The starting design is a 65-residue minibinder that lays its first and third helices, and a loop, against a largely helical site on DNA topoisomerase (ATP-hydrolyzing) from Microbacterium.

Target sequence, possibly a single domain: MSDLLDSLRMRREILLAYVTVLDRAEELLRVCAAAIGEATEARLAVEDTFGLSPVAADAVLALQVRRFTPTSLEQIRQELVDVDRQLVEAEIA

Starting binder: SAERARQRETLRKLENFLRHLEQIRAGRRAGDPAAAAVPESDPMLEMLIPLAKDLIGKYRRRLAQ

Predicted structure:
């Protein structure tokens, strides 16, 4: 059961990071452009700018933007609602 | 080091995450009613599995340095 909670928390963390960043895509581009040429600097800047954990920032940097349309963003928001519901149910148990 | 300990814990969580996603996908491909009841959509599952594999590879490389 704790492995299920950890899995749901990871899924939530990634989906929330994607929603946060895609709402502010211009800021993401500025932050990444300002990084001093190393992946670690870009990750740290994304963490700081968006309040994300290291793994969430890594997921953002791995984002394949071409897979995300306005419809895809709405789908991500719906999945986040479902994950939140599942977490509430799992934590009550 | 504290950084390596955090990276190892993250890797463990990513491996657990991938395992659960693959179990859901395998169950749905086999027609398991329990897997069909899980609310994760197939398009999100097919996005998250490659992402998890990529992140696991990234963390394994960091820990190998």
């Amino acid at each position: 059961m704790s492995d299920l909670l950890d899995s749901l928390r990871m899924r939530r963390e990634i989906l929330l990071a994607y929603v946060t960043v895609l709402d502010r895509a211009e800021e993401l581009l500025r932050v990444c452009a300002a990084a001093i040429g190393e992946a670690t600097e870009a990750r740290l800047a994304v963490e700081d700018t968006f309040g994300l954990s290291p793994v969430a920032a890594d997921a953002v940097l791995a984002l394949q933007v071409r897979r995300f349309t306005p419809t895809s963003l709405e789908q991500i928001r719906q999945e986040l609602v479902d994950v939140d519901r599942q977490l509430v149910e799992a934590e009550i148990a | 080091s504290a950084e390596r300990a955090r990276q190892r814990e993250t890797l463990r969580k990513l491996e657990n995450f991938l395992r659960h996603l693959e179990q859901i996908r395998a169950g749905r491909r086999a027609g398991d009613p329990a897997a069909a009841a899980v609310p994760e959509s197939d398009p999100m599952l097919e996005m998250l599995i490659p992402l998890a594999k990529d992140l696991i590879g990234k963390y394994r490389r960091r820990l190998a340095q």

The binder's first helix runs along target D3 to I14, its loop reaches target R11, Q75, E79 and Q86, and its third helix covers target Y18, D58 and A59. All structures and effects on binding here are a computer model's estimates, plausible but never measured. Edits always refer to the binder.

## Round 1

Binder N16 hydrogen-bonds to the backbone of target D3, and binder M44 rests on target I76 and E79. What does N16->H + M44->N do?

The variant is predicted to bind more weakly and cannot be placed reliably on the target. Losing either the hydrogen bond or methionine's nonpolar surface could be responsible.

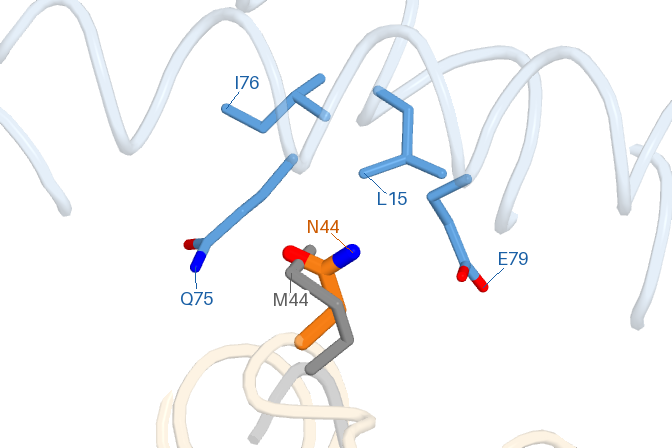
M44->N near target L15, Q75, I76 and E79, with the old side chain gray, the new one orange and target residues blue. Each close-up shows one of several predicted models, with close polar atoms joined by dashes; the text goes by what most predictions agree on, which may be fewer bonds.

## Round 2

Binder H20 touches target L4 and hydrogen-bonds to target S7, while binder E40 and K58 meet target R11 and D58, respectively. How does H20->D + E40->I + K58->I fare?

It is a poorer predicted binder than the start, with an uncertain pose. Aspartate near target D3 may be repelled, though no edit is isolated.

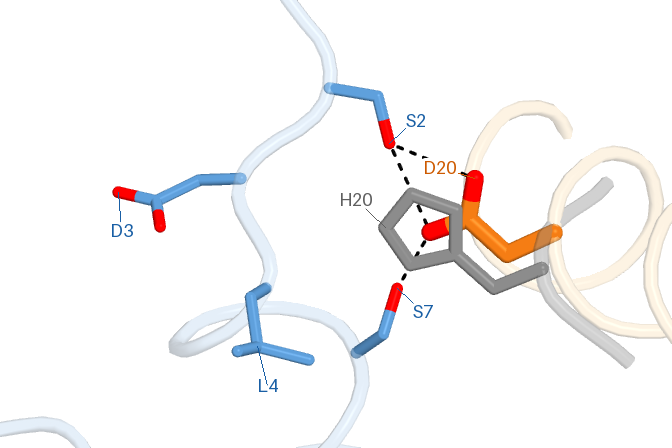
H20->D beside target D3, L4 and S7.

## Round 3

In the binder's first helix, F17 lies against target S7, M10, R11 and I14. What follows from F17->W?

Predicted binding tightens, making this the running best. Tryptophan meets the same residues, perhaps covering them more fully, although the binder's loop loses its contacts with target R11 and Q86.

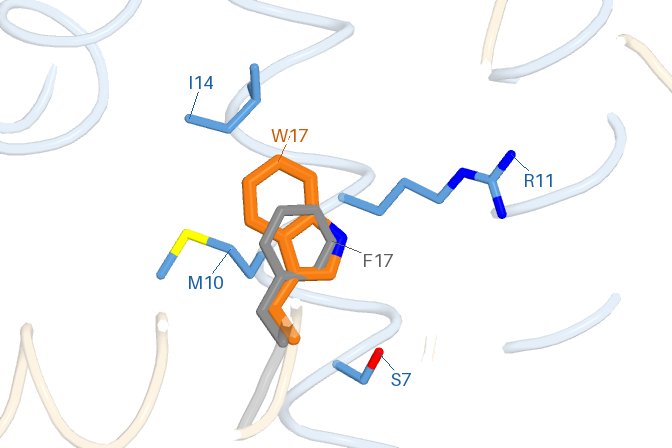
F17->W among target S7, M10, R11 and I14.

## Round 4

Binder N16 bonds to target D3, binder W17 covers the target's M10 patch, and binder M44 touches target Q75, I76 and E79. How does N16->V + W17->F + M44->I compare?

It is expected to bind more weakly than the running best. Valine touches target D3 without a hydrogen bond, and phenylalanine misses target S7; either loss might matter. Isoleucine keeps methionine's partners.

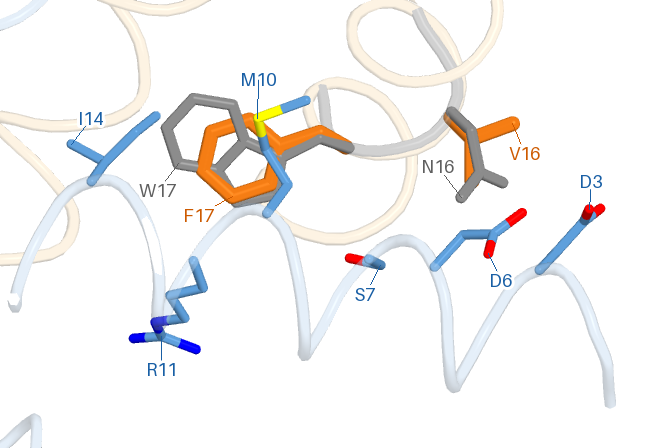
W17->F + N16->V with target D3, S7, M10, R11 and I14.

## Round 5

On the binder's third helix, L51 contacts target Y18 and A59, D54 grazes target A62, and Y59 hydrogen-bonds to target D58. What comes of L51->F + D54->F + Y59->V?

A far poorer predicted binder results, with no dependable placement. The added rings may crowd the interface, and valine cannot supply tyrosine's hydrogen bond.

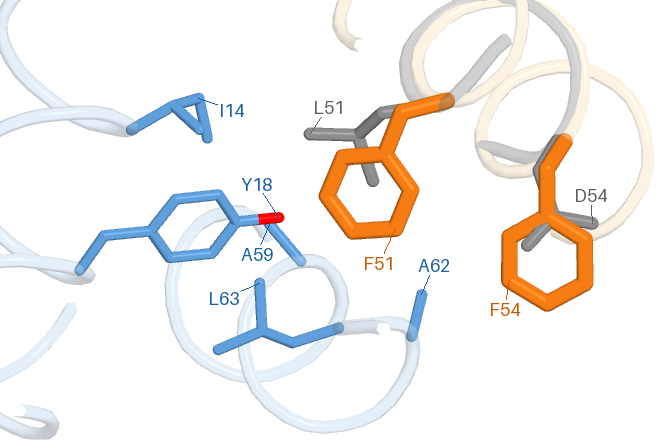
L51->F + D54->F, overlaid on the earlier pose, near target Y18, A59 and A62.

## Round 6

In the running best, loop residue E40 has no consistent target partner. Does E40->I matter?

Yes: the variant is predicted to bind more tightly and is carried forward. Isoleucine leans on target R11, probably using the nonpolar stretch of arginine's side chain. Binder P39 regains target Q86, and binder M44 trades target I76 for L15.

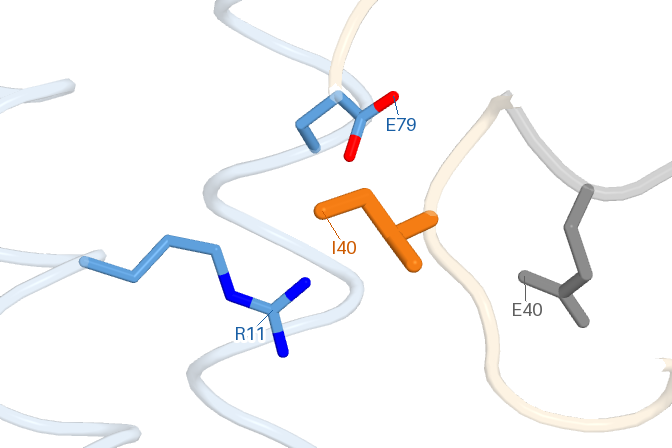
E40->I near target R11 and E79, with the old binder overlaid on the new pose.

## Round 7

Binder W17 still covers target S7, M10, R11 and I14. What does W17->F do alone?

Modelled binding becomes much weaker, so tryptophan stays. Phenylalanine keeps those partners and binder L51 gains target I14, but binder R12 loses its salt bridge to target D6. The larger ring may seat this design's first helix better.

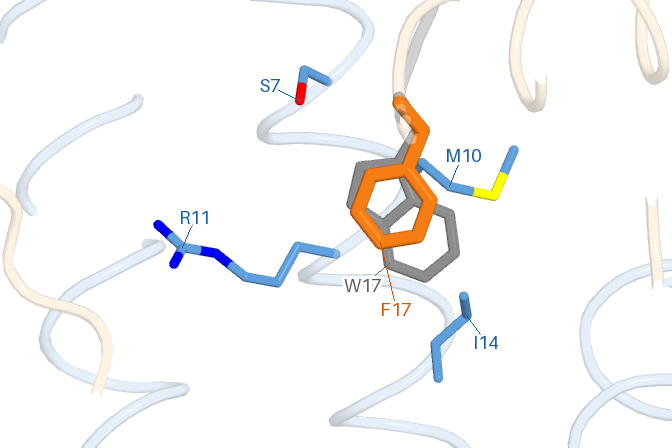
W17->F against target S7, M10, R11 and I14.

## Round 8

Binder N16 and W17 hold target D3 and the M10 patch, while binder P43 lacks a regular partner. What about N16->V + W17->F + P43->D?

This combination is predicted to bind far more weakly, and its pose is unresolved. W17->F was costly alone and could explain the drop, leaving the other edits hard to judge.

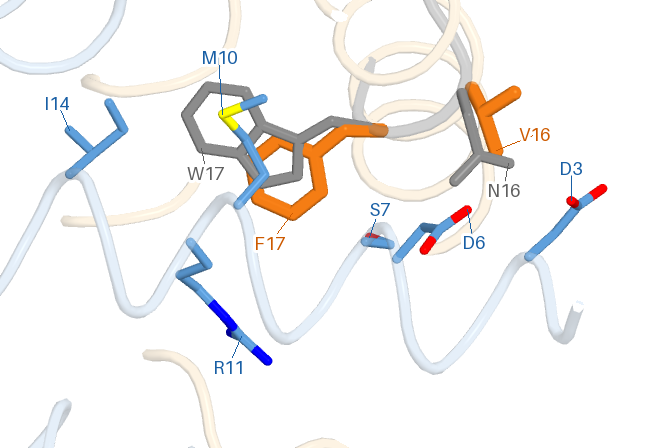
W17->F + N16->V, overlaid on the earlier pose, near target D3, S7, M10 and I14.

## Round 9

Binder N16 bonds to target D3, binder L51 touches target A59, and binder D54 now forms a salt bridge with target R66. Where does N16->V + L51->V + D54->F lead?

It gives a poorer predicted binder. Binder V16 loses the hydrogen bond, V51 only brushes the target, and F54 exchanges the salt bridge for contact with target A62. The losses probably outweigh that gain.

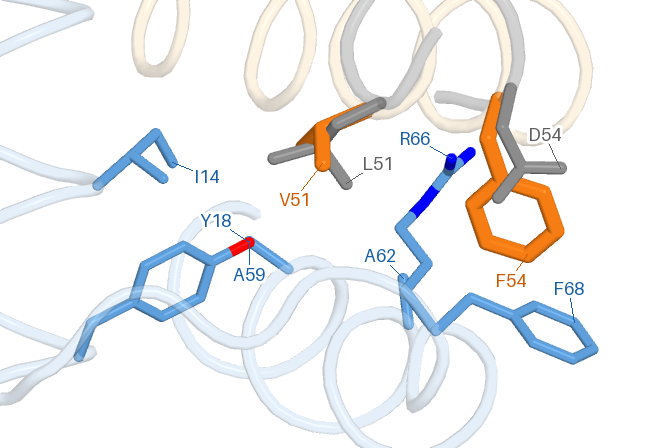
L51->V + D54->F with target Y18, A59, A62 and R66.

## Round 10

Binder H20 sits against target D3, L4 and S7, while binder L51 and D54 meet target A59 and R66. How does H20->Y + L51->F + D54->E turn out?

Binding is predicted to be much weaker, and no trustworthy pose emerges. The bulkier side chains at binder positions 20 and 51 may not fit.

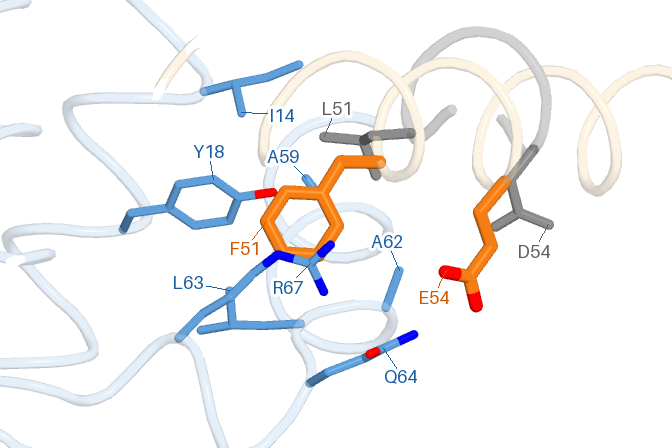
L51->F + D54->E near target Y18, A59, A62 and R67.

## Round 11

Early in the binder's third helix, P43 makes no lasting contact and M47 rests on target Y18 and F68. What is the effect of P43->D + M47->D?

The result is a better predicted binder and becomes the running best. Both aspartates form salt bridges with target R66 and R67, although binder Y59 loses its hydrogen bond to target D58. Matching the arginines' positive charge probably helps, but the credit belongs to the pair.

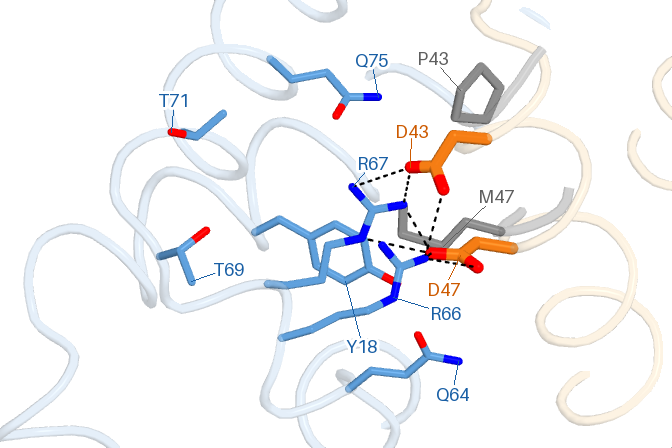
M47->D + P43->D beside target Y18, R66, R67 and Q75.

## Round 12

Binder R12 pairs with target D6, binder L55 touches target D58, and binder Y59 hydrogen-bonds to the backbone of target V55. What happens with R12->E + L55->I + Y59->T?

The design is expected to bind more weakly. Isoleucine contacts target V55, D58 and A59, but glutamate and threonine find no stable partners. Giving up the salt bridge and hydrogen bond is a likely cause.

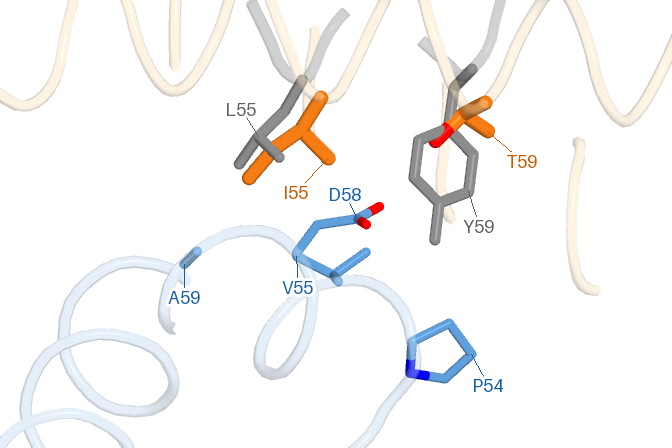
L55->I + Y59->T with target P54, V55, D58 and A59.

## Round 13

Binder W17 covers the target's M10 patch, and binder P39 lies on target D82 and Q86. How does W17->D + P39->N change things?

Predicted binding weakens sharply, leaving no reliable pose. Putting a small charged group against target M10 and I14 is probably unfavorable, though the loop edit may contribute.

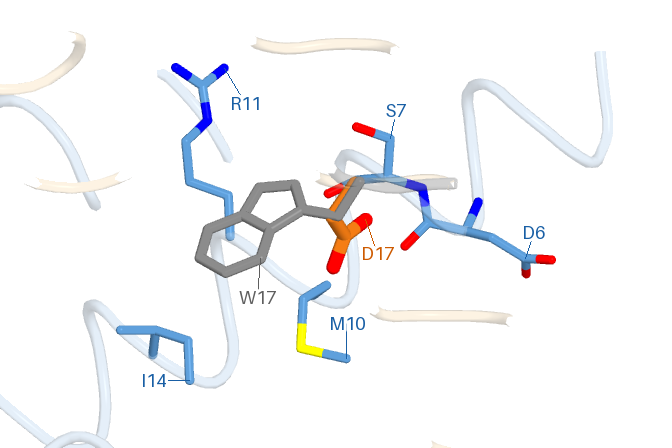
W17->D, overlaid on the earlier pose, among target S7, M10, R11 and I14.

## Round 14

Binder W17 occupies that same patch, binder M44 touches target L15, I76 and E79, and binder D54 now lacks a steady partner. What does W17->F + M44->I + D54->Y yield?

It is predicted to bind more tightly, and all three edits enter the running best. Phenylalanine keeps tryptophan's partners, isoleucine meets target Q75 and E79, and tyrosine reaches target A62. Binder D43 also gains a hydrogen bond to target Q75. Since W17->F alone hurt earlier, its effect seems to depend on the surrounding design.

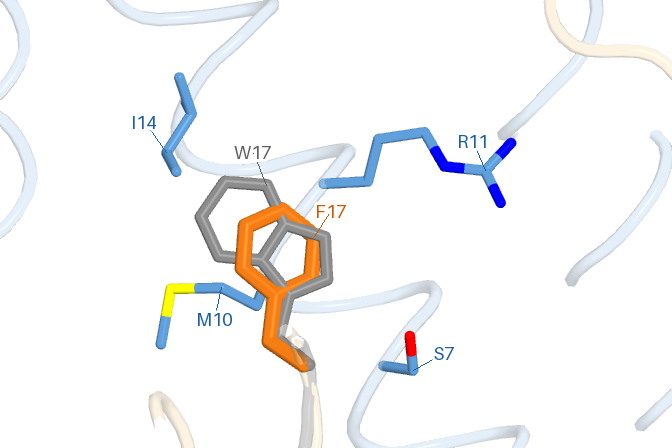
W17->F beside target S7, M10, R11 and I14.

## Round 15

Binder F17 contacts target S7, M10, R11 and I14, and binder I44 contacts target Q75 and E79. How does F17->Y + I44->L compare?

It is a much poorer predicted binder. Tyrosine keeps the same partners, leucine swaps target Q75 for L15, and binder D43 loses its bond to target Q75. These modest shifts do not readily explain so large a drop.

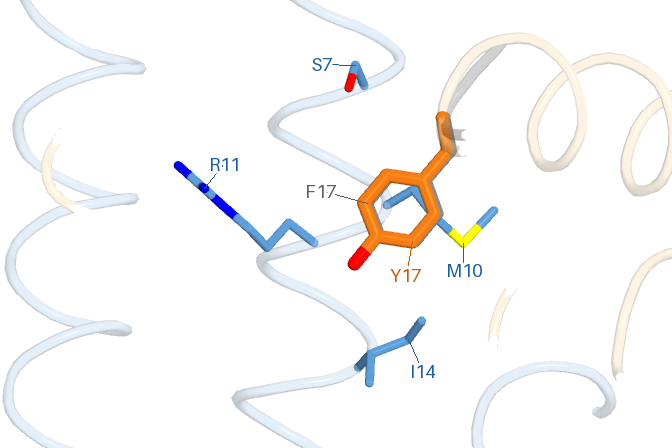
F17->Y among target S7, M10, R11 and I14.

## Round 16

Binder D43 forms salt bridges with target R66 and R67 and hydrogen-bonds to target Q75. What does D43->N do?

The variant is predicted to bind far more weakly. Asparagine still bonds to target Q75 but loses the salt bridges. Its shape is nearly that of aspartate, so charge is probably what matters.

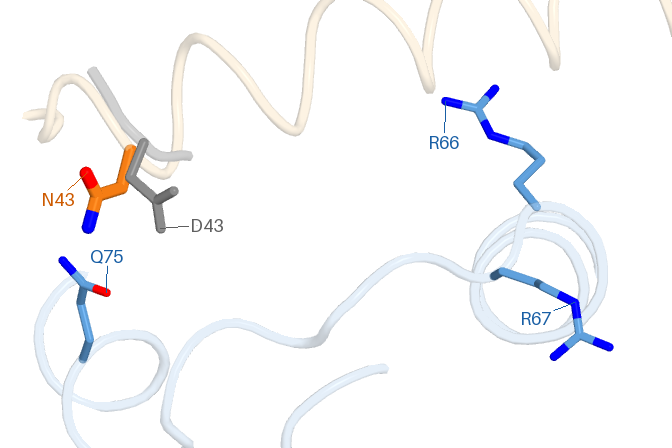
D43->N near target R66, R67 and Q75.

## Round 17

Binder I40 rests against target R11. What follows from I40->E?

A far poorer predicted binder emerges, so isoleucine stays. Glutamate forms a salt bridge with target R11, while binder D43 loses its bond to target Q75. As round 6 also suggests, nonpolar contact seems to suit this position better, perhaps because glutamate is costly to pull away from water.

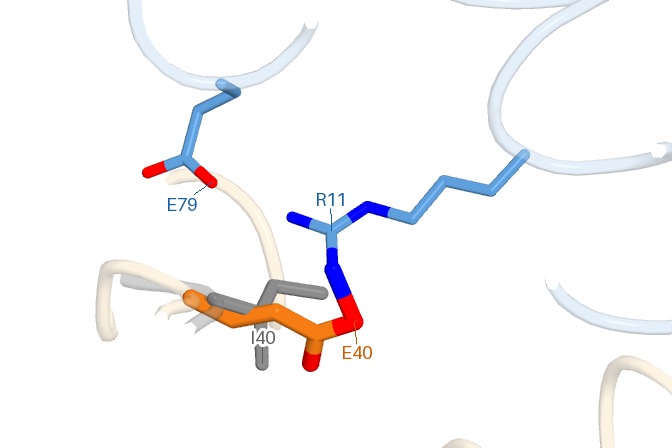
I40->E beside target R11 and E79.

## What this target wants

The overall best design comes from round 14 and is predicted to bind far more tightly than the start. It carries E40->I + P43->D + M44->I + M47->D + D54->Y, with position 17 back at phenylalanine.

Final binder: SAERARQRETLRKLENFLRHLEQIRAGRRAGDPAAAAVPISDDILEDLIPLAKYLIGKYRRRLAQ

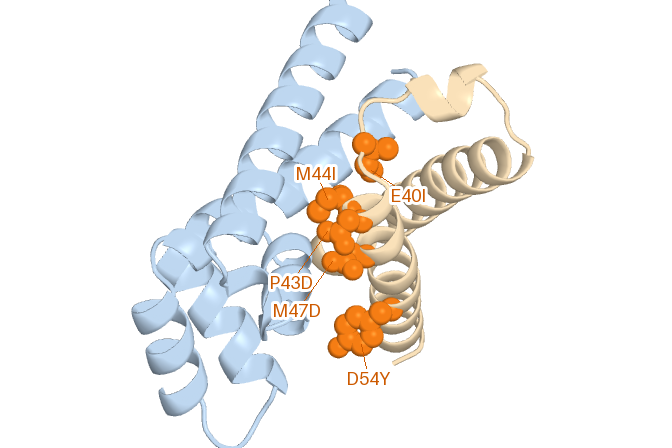
The final complex, with the target pale blue, the binder pale orange and side chains that differ from the start as orange spheres.

The predictions favor an aromatic ring at binder position 17, over target M10 and I14. Tryptophan does better in direct comparisons, although the best design has phenylalanine. They also favor isoleucine at binder position 40 against target R11, and aspartates at binder positions 43 and 47 facing target R66 and R67, with the clearest evidence for 43. Binder I44 and Y54 are supported only as part of a combination.

Binder R12, N16, H20, L51 and Y59 look worth keeping for their polar bonds and close fit, though each is edited only alongside others. The predictions argue against glutamate at binder position 40 and against removing the charge at 43. Less certainly, they disfavor aspartate or tyrosine at 17, and a bulkier or shorter side chain than leucine at 51.